# Tuning a helical minibinder against a PLAT domain-containing protein

The target is a PLAT domain-containing protein from Umezawaea.

Target sequence: MQRSRLAAVALGPLCAMTMTGTAAAAADSGRSAPVRVDIEPGRGIVVTPDDYWYIRGTFSFTVSVTDVGEDNDENLFAFVSVPDEIRMVGYEGERWECAAVEGGVDCSNPDLVVPGEAWPLLTITATGTGYVQDTLDVHAIADSDEWTQTGTPFVYDTSS

Starting minibinder: MKKALLLKVLRKIILLVKKKGKNPQELFEPVKDIIMEAIKEGADKESVLKIADSVLKEKMPDKKEEVDKLIKKIEELVKEEEEKQ

The two are predicted to dock like this:
Amino acid sequence: MQRSRLAAVALGPLCAMTMTGTAAAAADSGRSAPVRVDIEPGRGIVVTPDDYWYIRGTFSFTVSVTDVGEDNDENLFAFVSVPDEIRMVGYEGERWECAAVEGGVDCSNPDLVVPGEAWPLLTITATGTGYVQDTLDVHAIADSDEWTQTGTPFVYDTSS
Amino acid sequence: MKKALLLKVLRKIILLVKKKGKNPQELFEPVKDIIMEAIKEGADKESVLKIADSVLKEKMPDKKEEVDKLIKKIEELVKEEEEKQ
Repeated sequence: MQRSRLAAVALGPLCAMTMTGTAAAAADSGRSAPVRVDIEPGRGIVVTPDDYWYIRGTFSFTVSVTDVGEDNDENLFAFVSVPDEIRMVGYEGERWECAAVEGGVDCSNPDLVVPGEAWPLLTITATGTGYVQDTLDVHAIADSDEWTQTGTPFVYDTSS
Repeated sequence: MKKALLLKVLRKIILLVKKKGKNPQELFEPVKDIIMEAIKEGADKESVLKIADSVLKEKMPDKKEEVDKLIKKIEELVKEEEEKQ
């Protein structure tokens, strides 16, 4: 069992470094985006041992997007998907513009970033009603035009 | 911004499935309209089709073959529209 990790390491790096099959990689395009989106729990969220977010009231979370490609990138757009029971009540972040839309929140940031750099941190504050068990998803795309996504399962529970 | 069009396509398709339900036959025309409008506004056709395919399969994982047919049919219409130019 543990020996399989060593075998995978020995094969993985060497195979990954030989990118001579660029045509095949083009057919597989879309698995590797030049940006990475991450979300982190903030105020009002309890992360359970099963790694879902448990929420009872007003809560906040952060959205961080990083240029992980080899070129500068700019004009970031993000869609935060939430079920109808959840609504945004505020947001904060340098040069971020967010608006509530059906199904979630549309956000944008015009900044230019260099490889390895992140756009300014976005903090979203939201609240909800009733009970819902769903996934909070963020889809992001910049001028590099390949989208990336992250998400987390959550339970919103104001009952009792 | 032309790249913002791809996120707009993603969002519109997510909302479309939520509002109209998971019936590919009923989704064909509005998905086609979303895709064609984005391409007309300057979005990359292959990127838009890829986004539409992936989102529809995410929302309707039990109907992947029907989504394939829907996307292929739209791709053919996009190609015909390009040839008119």

The binder rests helices 1 and 3 against the target's strands and loops. On helix 1, L7, L10 and I14 cover a patch formed by target F77, F79, H139 and I141, while R11 makes a salt bridge with target D106. On helix 3, I51 leans on target W147.

Every structure here is computed, and each binding outcome is judged from the modelled interface rather than measured. Each round mutates the template, the best design so far.

## Round 1: M1->A

With M1->A, predicted binding is essentially unchanged. Neither residue at the binder's tip keeps hold of the target. Salt bridges appear from binder K3 to target D145 and from binder K50 to target E146, but bring no evident benefit. The template stays.

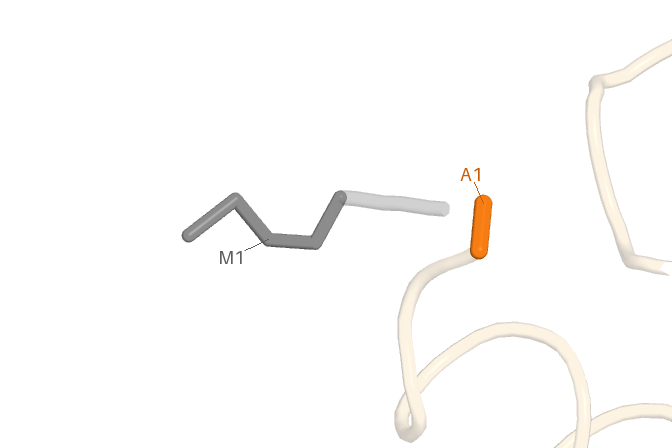
M1->A with the old binder laid onto the new pose, the old side chain gray and the new orange; target residues, blue in close-ups, are too distant to be drawn. Each close-up shows one of several predicted models, with close polar atoms joined by dashes; the description keeps to bonds found in a majority of the models.

## Round 2: K3->G

The K3->G variant is predicted to bind far more tightly. Early in helix 1, the lysine lay against target D143 and D145 and hydrogen-bonded to the D143 backbone, whereas glycine only grazes F77 and I141.

Helix 3 gains, however: S54 hydrogen-bonds to target W147, V55 packs against that ring, and K50 pairs with E146. Binder E58 also leaves the like-charged target D137. Removing the long side chain may let the whole binder settle better. This becomes the template.

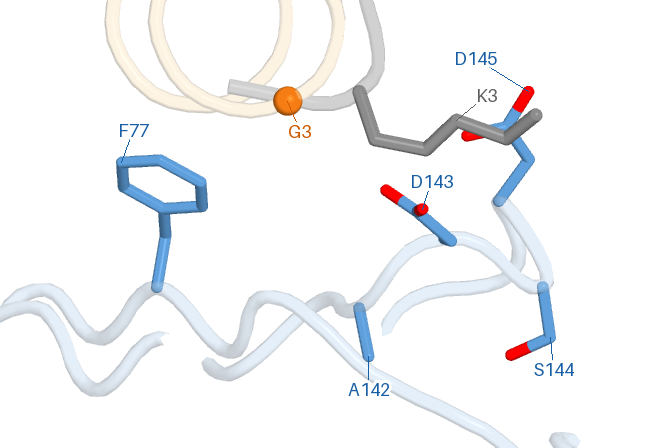
K3->G with target F77 and D143 through D145.

## Round 3: A4->L and K19->Q

Together, A4->L and K19->Q are predicted to bind much more weakly. Leucine touches target F77 just as alanine did, so its bulk adds no new partner. Further along helix 1, neutral glutamine gives up the lysine's salt bridge to target E102. Either crowding or lost charge pairing could be responsible, and neither mutation is kept.

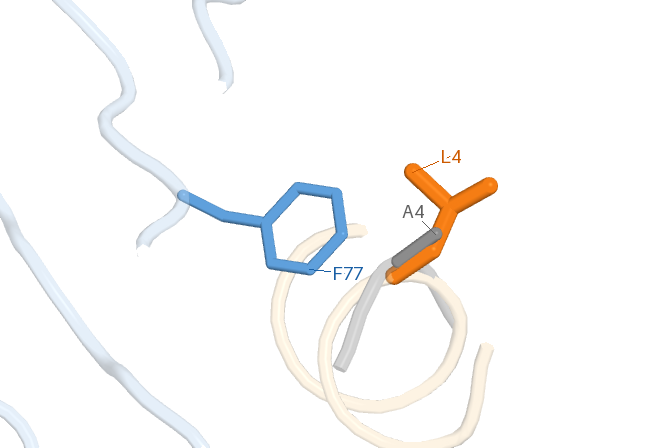
A4->L beside target F77.

## Round 4: R11->T and S54->T

Predicted binding is far weaker with R11->T and S54->T. In the template, R11 lies over target F79 and V101 and pairs with D106, while S54 hydrogen-bonds to W147. The variant cannot be placed reliably, so its contacts are unknown. Threonine lacks arginine's reach and charge, making position 11 a plausible cause. The pair is discarded.

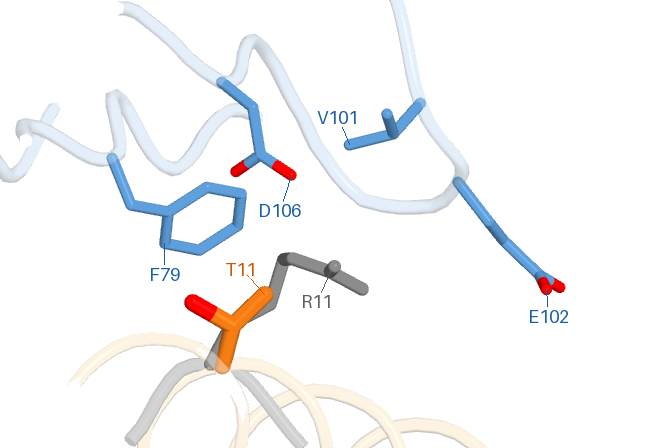
R11->T with target F79, V101, E102 and D106.

## Round 5: L7->I and E58->D

Combining L7->I with E58->D gives a design predicted to bind more tightly. Isoleucine retains the leucine's hydrophobic seat among target F77, A78, F79 and I141. On helix 3, the shorter aspartate still touches target W147 and adds a hydrogen bond to Q149. That bond may help, though a better-fitting shape at position 7 could too. Both mutations enter the template.

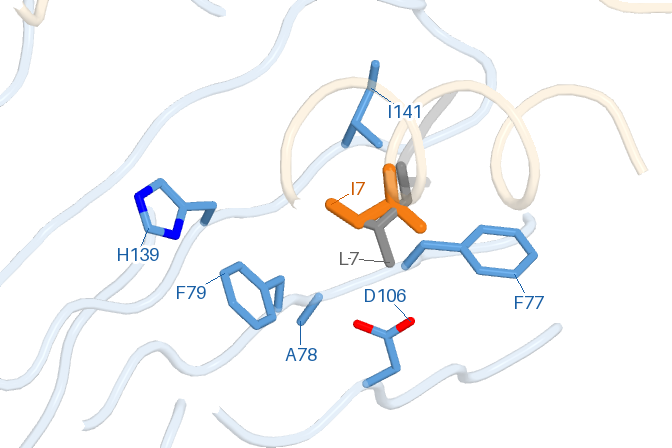
L7->I among target F77, A78, F79 and I141.

## Round 6: R11->S

R11->S is predicted to weaken binding sharply. Serine still touches target F79, but loses V101 and the D106 salt bridge, and binder L15 slips off target G103. This single mutation suggests that arginine does two jobs, packing with its stem and pairing with its charged tip. R11 stays.

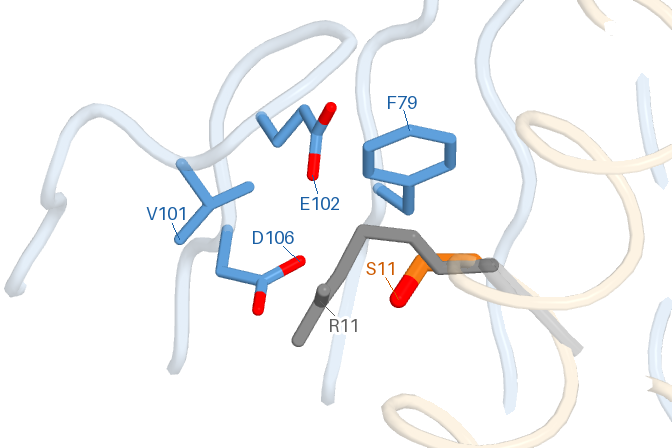
R11->S with target F79, V101 and D106.

## Round 7: R11->V

With R11->V, the binder is again expected to bind far more weakly. Valine keeps only target F79, so hydrophobic character seems no substitute for length and charge. Elsewhere, binder I7 leaves target A78, and the hydrogen bonds from binder S47 to target D145 and binder D58 to target Q149 disappear. The template is unchanged.

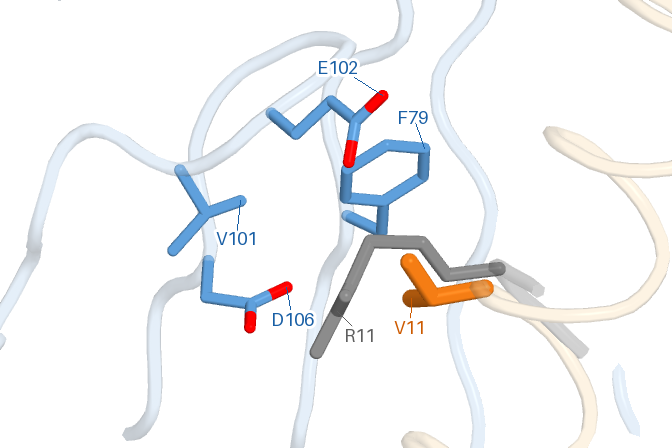
R11->V with target F79, V101 and D106.

## Round 8: K50->Y and K59->L

The double mutant K50->Y, K59->L is predicted to bind more weakly. On helix 3, tyrosine replaces the salt bridge to target E146 with a hydrogen bond, and leucine loses K59's glancing contact with H139 and Q149. Binder K18 also releases target S81. Removing positive charge near an acidic surface may be the cost. Both lysines are retained.

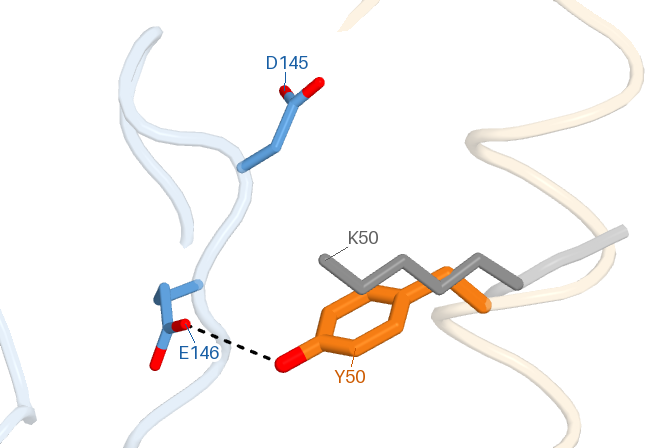
K50->Y near target D145 and E146.

## Round 9: L6->F and K18->Y

A large drop in predicted binding follows L6->F and K18->Y. In the template, these helix 1 residues pack against target I141 and hydrogen-bond to S81, respectively. The aromatic rings may be hard to accommodate, but without a dependable pose the contacts cannot explain the result. Neither is carried forward.

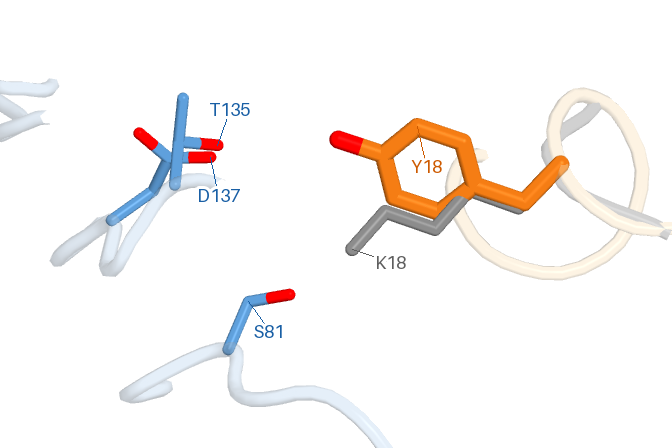
K18->Y near target S81, T135 and D137, with the variant laid onto the earlier design's pose.

## Round 10: L10->F

The L10->F design is predicted to bind much more weakly. Phenylalanine meets target H139 and W147, as leucine did, but its neighbors suffer: binder L6 and I7 lose target I141, and R11 packs less against D106. The larger ring probably props helix 1 away from the surface. The template stands.

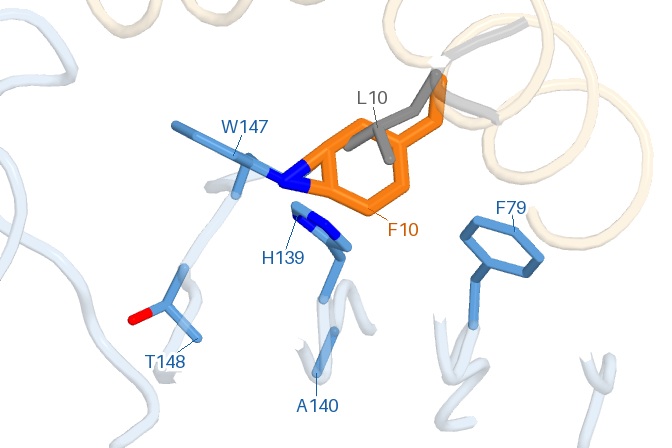
L10->F between target F79, H139 and W147.

## Round 11: K2->R and R11->K

Swapping K2->R and R11->K makes predicted binding far weaker. Position 2 hardly reaches the target with either residue. K11 preserves the D106 salt bridge and F79 contact but misses target V101. Binder I7 also loses target A78, and binder S47 and S54 lose their hydrogen bonds. Charge alone therefore seems insufficient at position 11, although K2->R may contribute. Both are dropped.

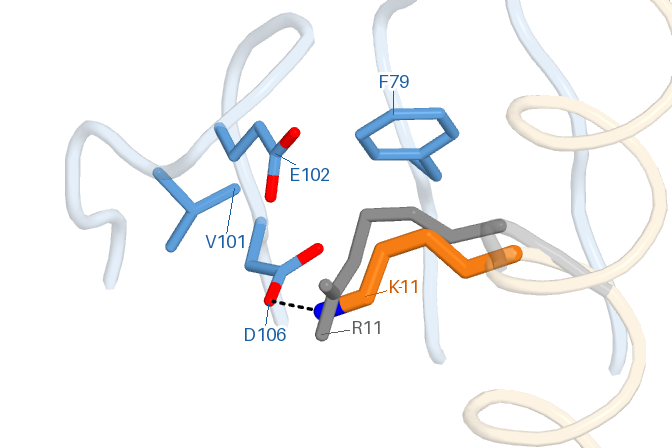
R11->K with target F79, V101 and D106.

## Round 12: L15->S and D58->E

With L15->S and D58->E, the design is modelled as binding much more weakly. Serine gives up most of the leucine's cover of the target loop at E102 and G103. Glutamate still touches target W147 but loses the Q149 hydrogen bond, and binder S54 no longer bonds to W147. Both helices lose contacts, so the causes cannot be separated. The template is kept.

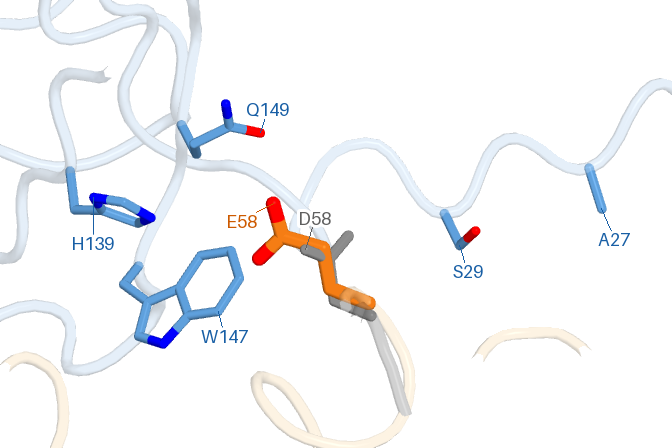
D58->E near target H139, W147 and Q149.

## Round 13: L6->T and I7->V

The pair L6->T and I7->V is predicted to bind far more weakly. Threonine only brushes target I141, where leucine packed, and valine keeps F77 and I141 but falls short of A78 and F79. The smaller side chains probably leave this hydrophobic patch underfilled. Neither is adopted.

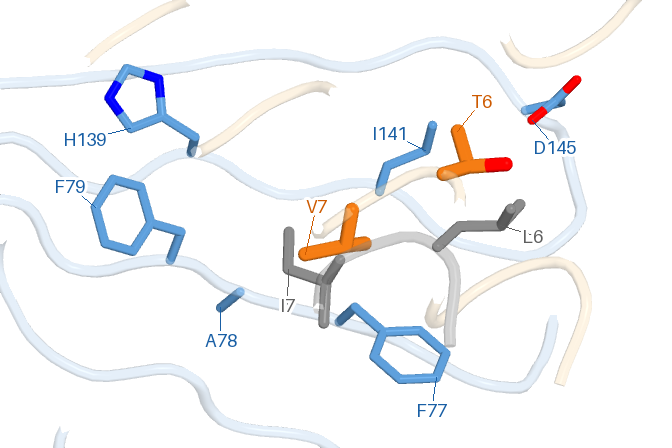
I7->V and L6->T with target F77, A78, F79 and I141.

## Round 14: V55->A

V55->A leaves predicted binding about where it was. Alanine retains little of the valine's contact with target W147, and binder K18 loses its bond to target S81. Both contacts appear dispensable in this setting. With no gain, V55 remains.

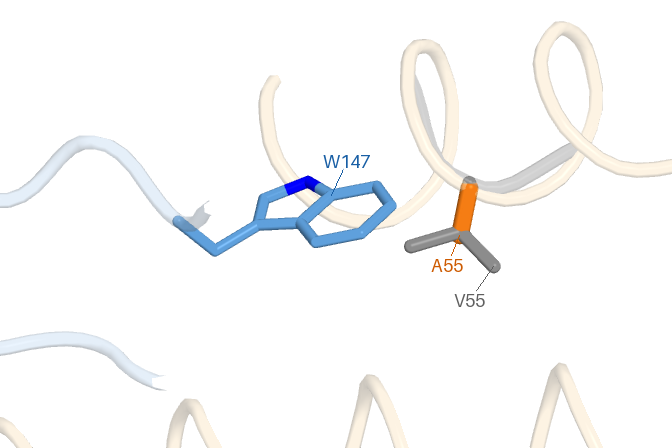
V55->A beside target W147.

## Round 15: L10->G and S54->T

Together, L10->G and S54->T are predicted to bind more tightly. Glycine vacates the space by target H139 and W147, while threonine trades serine's hydrogen bond for packing against W147. Binder I7 now reaches that ring too, D58 shifts from it toward target Q149, and K59 forms a salt bridge with target D137, although L15 loses target G103.

Less bulk at position 10 may allow a closer fit, consistent with the phenylalanine result, but neither mutation is tested alone. Both enter the template.

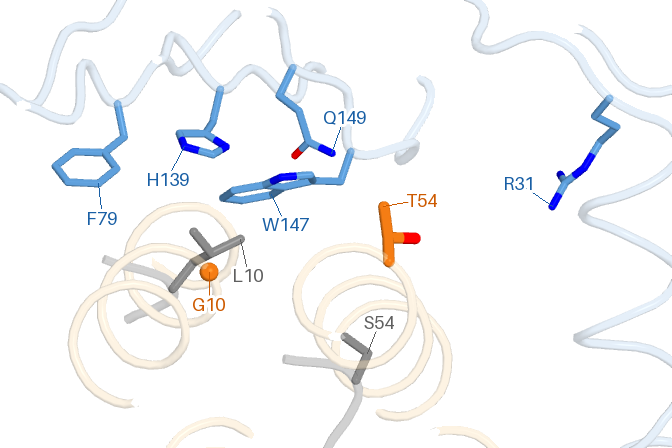
L10->G and S54->T with target F79, H139, W147 and Q149.

## The resulting design

The best design carries K3->G, L7->I, L10->G, S54->T and E58->D. It has a confidently modelled interface and is predicted to bind far more tightly than the start.

Final sequence: MKGALLIKVGRKIILLVKKKGKNPQELFEPVKDIIMEAIKEGADKESVLKIADTVLKDKMPDKKEEVDKLIKKIEELVKEEEEKQ

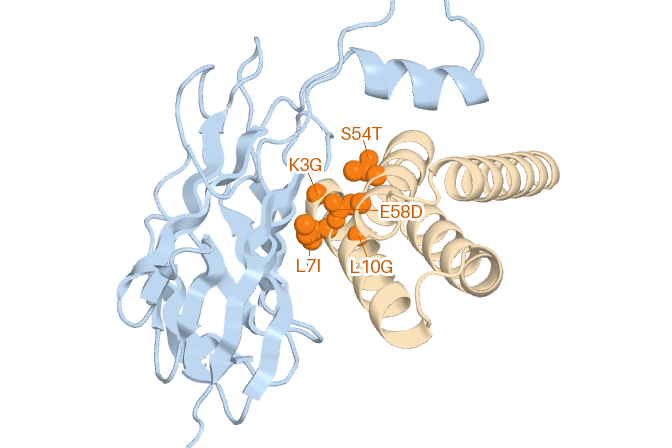
The final complex, with the target pale blue, the binder pale orange and side chains that differ from the start as orange spheres.

## What this target wants

The predictions favor substantial aliphatic side chains at binder positions 6 and 7, covering target F77, F79 and I141, with I14 alongside. Arginine at 11 has the clearest support, reaching across F79 and V101 to D106. Glycine is favored at 3, and at 10 when paired with T54.

On helix 3, the favored design surrounds target W147 with I51, T54 and V55, of which V55 can shrink, and offers D58 to Q149. It also keeps L15 and K19 at target E102, K50 at E146 and K59 at D137, though these preferences rest on paired mutations.

The predictions argue against replacing R11 or putting a bulky ring at 10 and, less certainly, against trimming positions 6 and 7, adding aromatics at 6 and 18, or removing lysines that face the target's acidic residues.